A nanobody against a DUF6894 protein from Microvirga

The target is a DUF6894 domain-containing protein from Microvirga, possibly just one domain of it. The site combines a helical face with neighbouring strands and loops, and the binder is a 120-residue nanobody.

Target sequence: MVRYYFGIYEGSELVPDEEGSEFDSPEAAVHGAARAAAEIGTSQLVKGDLRDVVIEVRDERRQRVFTVTASMTIERHTPLSLVPHP

Starting nanobody: QVQLQESGGGLVQPGGSLRLSCAASGSDFSESSFGWYRQAPGKQREQVATIGIFYLRKYADSVKGRFTISRDNAKNTVYLQMNSLKPEDTAVYYCNAFDLYEGGGFSDSWGQGTQVTVSS

Folding the sequences together gives this model.
């Protein structure tokens, strides 16, 4: 088990993770960060919040080893027909 | 089918403090993310604070440094510590639970709300 720290950005500010979480490998930590980003991003999207979710993964030496980004968009299209049906 | 019950709201003077609680039942608490949202009369519901799996915390700019979200997985409870309260914090506060399932399904559950009023 190796401890990783998942910081999350709010705009340009990093909100640090002071607790950390243990993972069996760097791949497990990246998958955990991706899971978290997906969960936060989906929760935001269904509530109409399209801000990117950016998670910075640091190792036990506090070195940045990965960044995971989830981005959401809503594309609105012009209605095809506006003619009322009888 | 997560059920959420908020408590801890009330009337408080500016500069005061309150601690909101959200008791969750009916699901695996440790696998859910949670949030506090608020809605003032005539306004849209807005995010106040969220706490995810792996202790990922987010705060609205208007509450940073004043509010702290936490979770107690042993008690299936989420907390919002609100300090240095302002009249602008007056709203109904709602607890939210979010679960993302394998395969892309999700649930998005809301409590009934607790009133917070900050007034002289």
């Amino acid at each position: 088990m190796v401890r990783y720290y998942f910081g999350i950005y709010e705009g340009s500010e990093l909100v640090p993770d002071e607790e950390g979480s243990e993972f069996d490998s760097p791949e497990a930590a990246v998958h955990g960060a991706a899971r978290a980003a997906a969960e936060i991003g989906t929760s935001q999207l269904v509530k109409g919040d399209l801000r990117d979710v950016v998670i910075e993964v640091r190792d036990e030496r506090r070195q940045r080893v990965f960044t995971v980004t989830a981005s959401m968009t809503i594309e609105r299209h012009t209605p095809l027909s506006l003619v009322p049906h009888p | 089918q997560v059920q959420l019950q908020e408590s801890g709201g009330g009337l408080v003077q500016p500069g005061g403090s309150l601690r909101l609680s959200c008791a969750a039942s009916g699901s695996d608490f440790s696998e859910s993310s949670f949030g506090w949202y608020r809605q003032a009369p005539g306004k849209q519901r807005e995010q106040v604070a969220t706490i995810g799996i792996f202790y990922l915390r987010k705060y609205a700019d208007s509450v940073k440094g004043r509010f702290t979200i936490s979770r107690d997985n042993a008690k299936n409870t989420v907390y919002l510590q609100m300090n240095s309260l302002k009249p602008e914090d007056t709203a109904v506060y709602y607890c939210n639970a979010f679960d993302l399932y394998e395969g892309g399904g999700f649930s998005d559950s809301w409590g009934q709300g607790t009133q917070v009023t900050v007034s002289s």

Residues are numbered sequentially along each chain, not by an antibody scheme. At the start, the nanobody's CDR2 lies against the target's strands around F6 and I8, while CDR3 runs along the helical face from R35 to K47. All structures, and every gain or loss in binding, are computed predictions that no measurement has confirmed.

The first trial pairs S33A in CDR1 with L100F in CDR3, and predicted binding is greatly reduced. Originally S33 rests against the target's E39, while L100 packs on A38, E39 and T42 and hydrogen-bonds to R35 through its backbone. The variant has no reliable pose. A phenyl ring may fit poorly against the helix, but the lost serine hydroxyl could also matter.

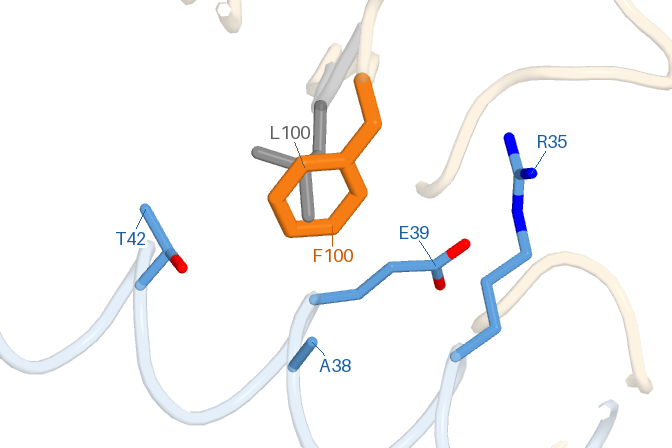
L100F beside target R35, A38, E39 and T42, with the old side chain gray, the new one orange and target residues blue. Dashes in these pictures mark polar contacts in a single prediction; the text goes by what most predictions agree on, which may be fewer bonds.

Returning to the start, L56I and K58L together decrease predicted affinity. L56 sits in a hydrophobic patch formed by the target's F6, I8, I40 and I55, and K58 lies against I8 and E10, close to the like charge of R51. These look like mild substitutions, yet the variant cannot be placed with confidence, so contacts offer no explanation.

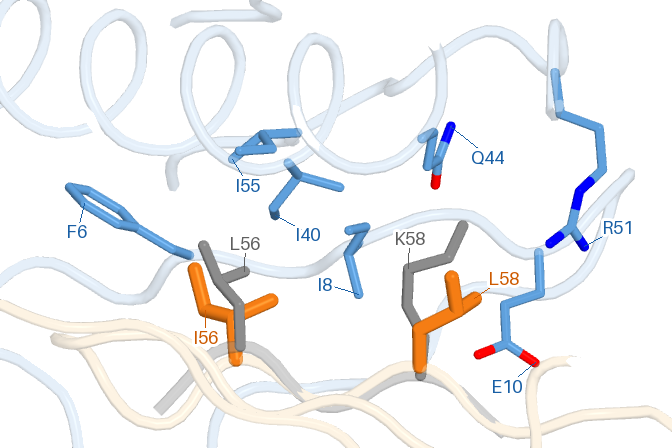
L56I and K58L laid onto the earlier pose, near target F6, I8, E10, I40, R51 and I55.

L56H with N96S is predicted to impair binding severely, again without a dependable pose. Histidine brings a polar ring to that hydrophobic patch, and serine may be too short to keep the hydrogen bond from N96 to the target's K47. Either could be costly.

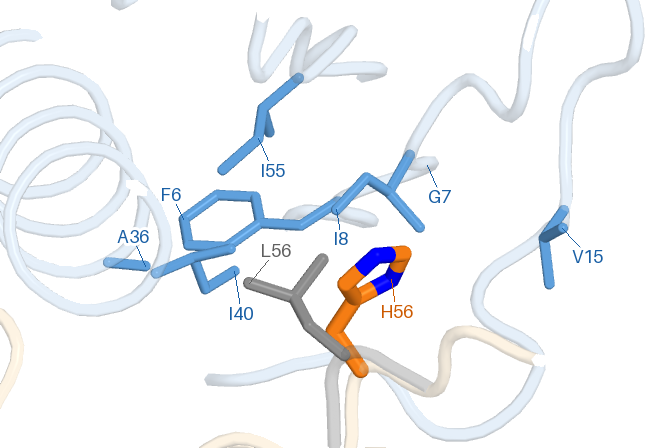
L56H laid onto the earlier pose, among target F6, I8, I40 and I55.

With I53L and K58L, predicted binding is improved, making this the best design so far. L53 keeps isoleucine's contacts with the target's R35 and A36 and also reaches E39. L58 still packs on I8 and E10, without holding a positive charge near R51. The nanobody also gains hydrogen bonds from S33 to target E39 and from Q47 to target R51. Relieved repulsion and better packing may both contribute.

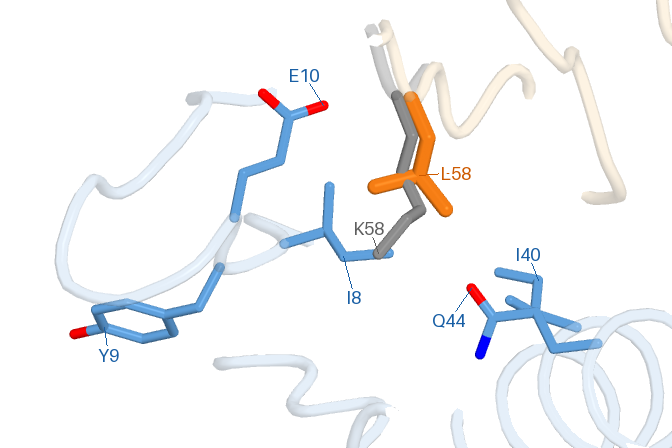
K58L beside target I8, Y9, E10, I40 and Q44.

Adding L53R and R57K to that design sharply lowers predicted affinity and leaves no trustworthy pose. Arginine at 53 replaces a side chain packed against the helix and could be repelled by the target's R35. Lysine at 57 keeps the charge but may not reproduce arginine's salt bridge to target E19.

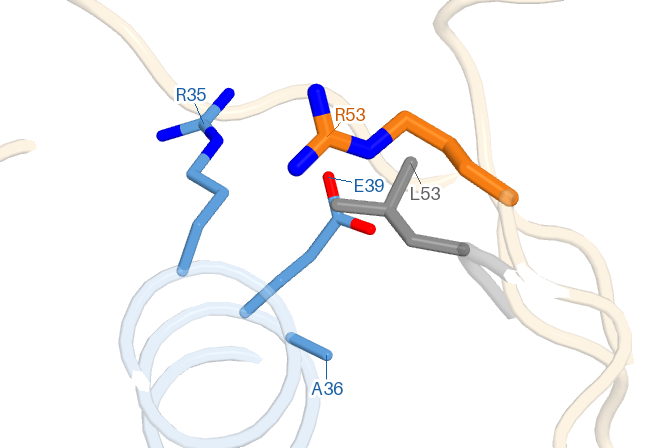
L53R laid onto the earlier pose, next to target R35, A36 and E39.

The next trial, E31K with D99Q, is also predicted to weaken binding greatly. Both acidic residues only graze the target's E39, and the variant has no convincing pose, so the contacts do not account for the loss. Removing negative charge near E39 is apparently not enough to help.

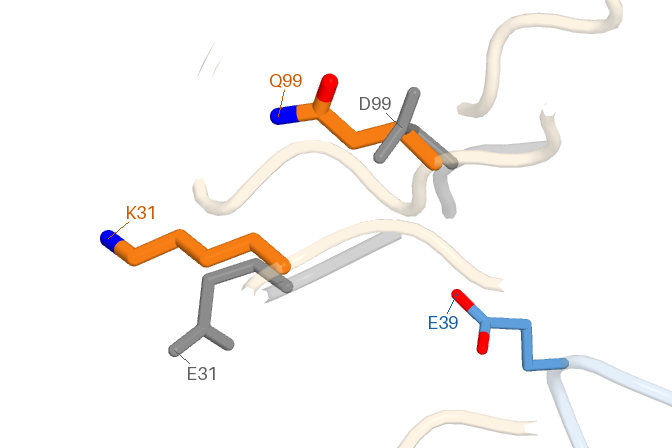
E31K and D99Q laid onto the earlier pose, near target E39.

Y55N and L58Q increase predicted affinity, and both are carried forward. By now Y55 has no stable contact, and asparagine just brushes the target's E19. Q58 keeps the packing on I8 but lets go of E10; a neutral amide plausibly suits this partly polar edge. Elsewhere, F106 gains the target's T42 and S43, while nanobody S33, L56 and F98 each lose some packing. No single contact clearly explains the gain.

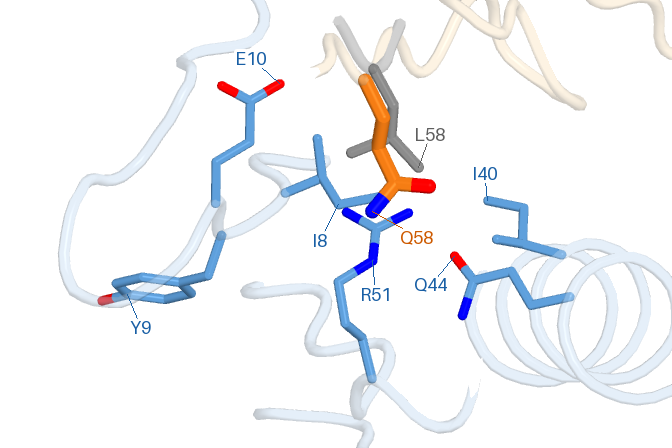
L58Q among target I8, E10, Q44 and R51.

With Y59W and F106W, predicted binding is essentially unchanged, so neither is kept. W59 trades a backbone hydrogen bond to the target's E10 for packing on V15, and the nanobody's K64 loses its salt bridge to E10. W106 holds V46 but gives up T42 and S43, as F98 regains T42. The larger rings seem to redistribute contacts without net benefit.

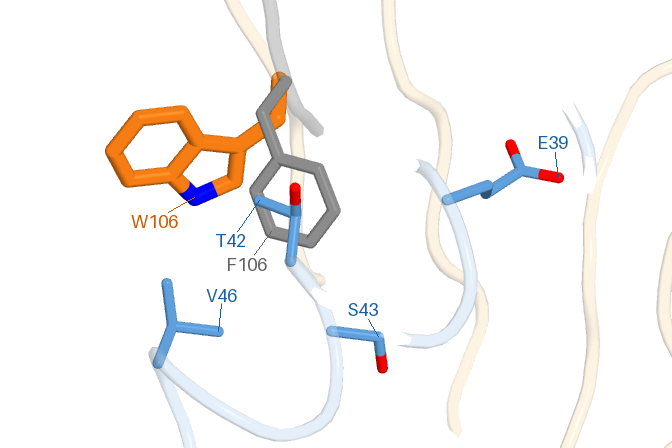
F106W against target E39, T42, S43 and V46.

L56I with F106Y is predicted to improve binding and becomes the best design so far. I56 touches the same target residues as leucine does here: F6, I8 and I55. Y106 preserves the packing on T42, S43 and V46 and adds a hydrogen bond to K47, the one visible gain, though the trial does not separate the mutations. L56I was part of an earlier loss, so its effect may depend on the surrounding sequence.

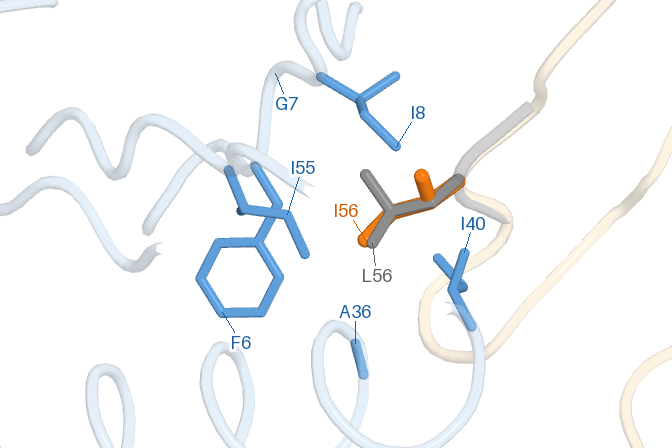
L56I among target F6, I8, A36, I40 and I55.

F54Y, combined with the reversion Y106F, leaves predicted affinity about the same, and the pair is set aside. Y54 stays on the target's F6, F23 and G32, losing A36. F106 retains only V46, while F98 and L100 pick up T42. Either aromatic seems acceptable at each position, so the hydrogen bond to K47 is probably not essential.

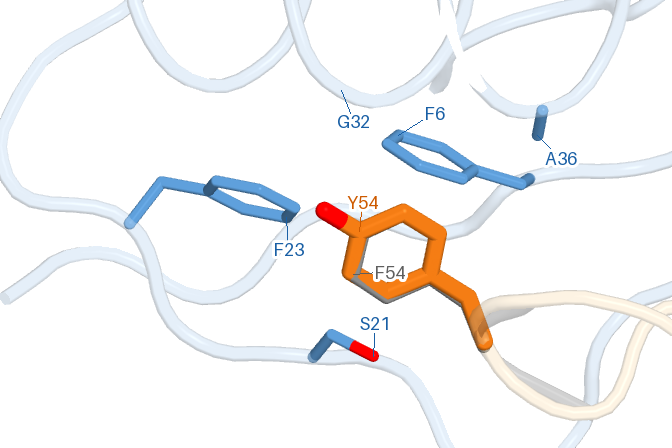
F54Y beside target F6, S21, F23, G32 and A36.

Predicted binding is reduced by F54H and R57V. H54 keeps the target's F6 and F23 and hydrogen-bonds to S21, but no longer covers G32 and A36. Position 57 only skims I8, E10 and V15 before and after. The contacts therefore point to the smaller, more polar ring at 54, although losing arginine's charge may contribute.

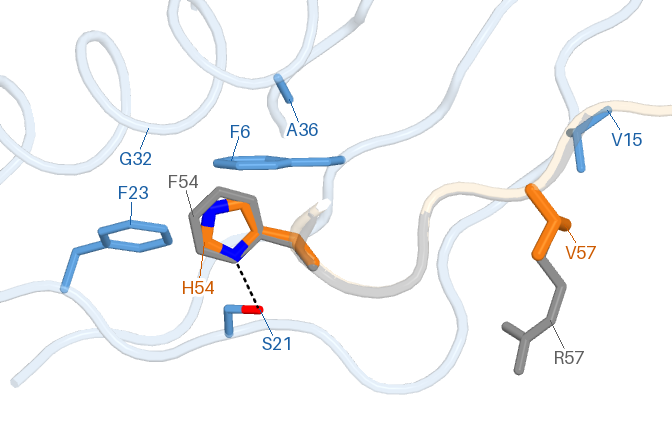
F54H and R57V with target F6, V15, S21, F23, G32 and A36.

Y59N with Y106G brings a large drop in predicted affinity. N59 keeps the backbone hydrogen bond to the target's E10, whereas glycine at 106 abandons T42, S43, V46 and K47. Salt bridges gained from nanobody E31 and K64 to target R35 and E13 do not compensate. The missing ring is the likelier cause, and glycine may also loosen CDR3.

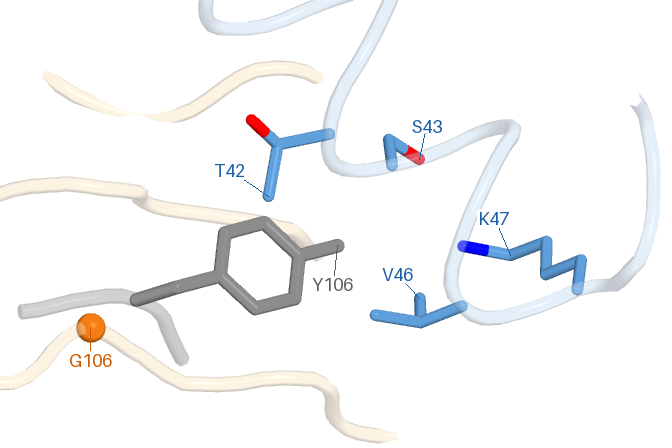
Y106G opposite target T42, S43, V46 and K47.

L53V and F54K are predicted to impair binding badly. The shorter V53 holds the target's R35 but loses A36 and E39, and K54 holds F23 and G32 but loses F6 and A36. The whole pose shifts, with the nanobody's I56 leaving target I8 and I55 for G32 and A36. This suggests that the hydrophobic side chains at 53 and 54 together set the position of CDR2.

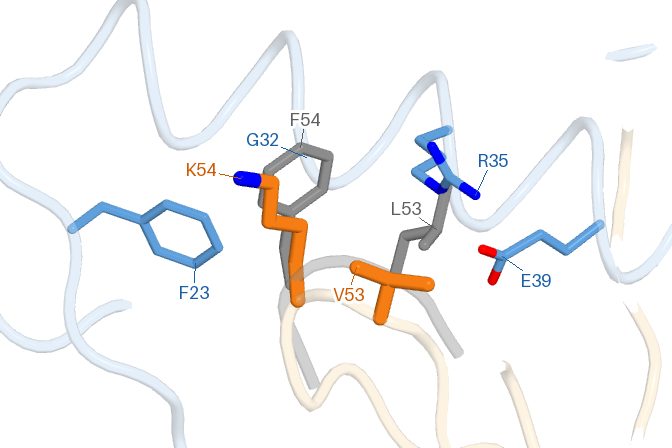
L53V and F54K, with the old binder laid onto the new pose, near target F23, G32, R35 and E39.

For I56R with L100I, predicted binding is again much reduced, and no pose is credible. Arginine would put a charge against the target's F6, I8 and I55, where burial should be expensive. Isoleucine branches closer to the backbone than L100 and might disturb its packing on A38 and E39 or its backbone hydrogen bond, now made to E39.

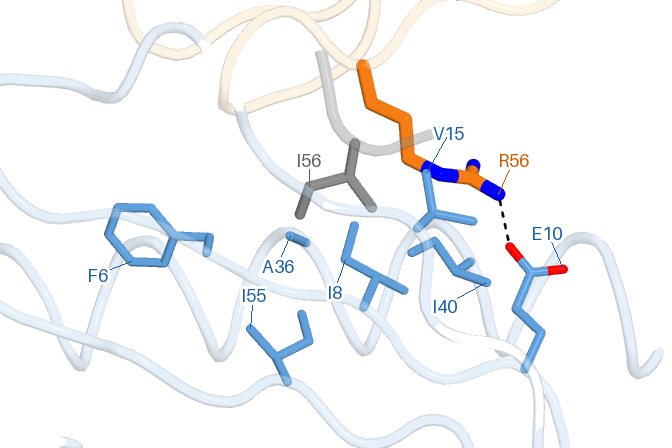
I56R laid onto the earlier pose, among target F6, I8, E10, I40 and I55.

With S33L and D99R, predicted affinity increases, giving a new best design so far. L33 exchanges serine's hydrogen bond to the target's E39 for packing on E39 and I40. R99 hardly touches E39, but removes the like-charge pairing that D99 had with it. Nanobody E31 gains a salt bridge to R35, and F98 and L100 settle on T42, while L53 and I56 lose some packing and Q47 its hydrogen bond. Added hydrophobic contact and reduced repulsion are both plausible contributors.

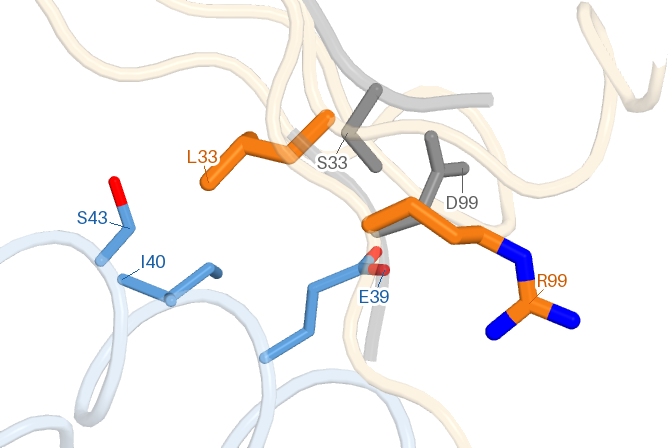
S33L and D99R near target E39, I40 and S43.

F98T and L100T, made on that design, reduce predicted binding. F98 covers the target's E39, T42 and S43, and L100 covers A38, E39 and T42, whereas the threonines make only glancing contact. New contacts from L53 to target E39 and Y106 to target T42 do not make up for it, probably because small polar side chains leave too much of the helix uncovered.

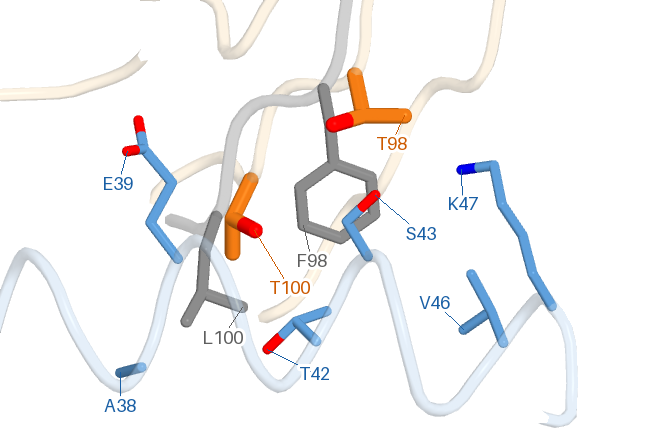
F98T and L100T along target A38, E39, T42, S43, V46 and K47.

The best design overall carries S33L, I53L, Y55N, L56I, K58Q, D99R and F106Y. It has a confidently modelled interface and is predicted to bind far better than the start.

Final nanobody: QVQLQESGGGLVQPGGSLRLSCAASGSDFSESLFGWYRQAPGKQREQVATIGLFNIRQYADSVKGRFTISRDNAKNTVYLQMNSLKPEDTAVYYCNAFRLYEGGGYSDSWGQGTQVTVSS

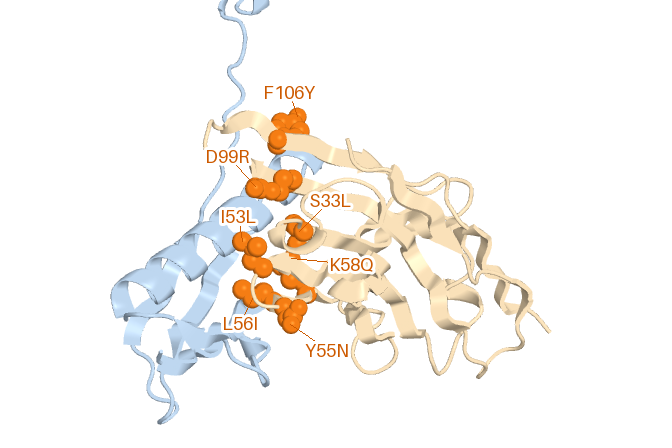
The final complex, target pale blue and nanobody pale orange, with side chains that differ from the start as orange spheres.

For this target, the predictions favor a hydrophobic centre in CDR2: leucine at 53 against the target's R35 and A36, phenylalanine or tyrosine at 54 against F6, F23 and G32, and an aliphatic residue at 56 on F6 and I8. Along the helical face they favor L33 on E39 and I40, F98 and L100 around E39 and T42, and an aromatic at 106 on V46.

Polar contacts ring this centre in the final model. Nanobody E31 pairs with target R35, N55 and R57 with E19, Q58 with Q44, K64 with E10 and E13, and N96 and D108 with K47. The preferred designs have a neutral residue at 58 and arginine rather than aspartate at 99. Since the mutations all came in pairs, individual preferences remain inferences, but the predictions argue against positive charge at 53, 54 or 56, histidine at 54 or 56, and small side chains at 98, 100 or 106.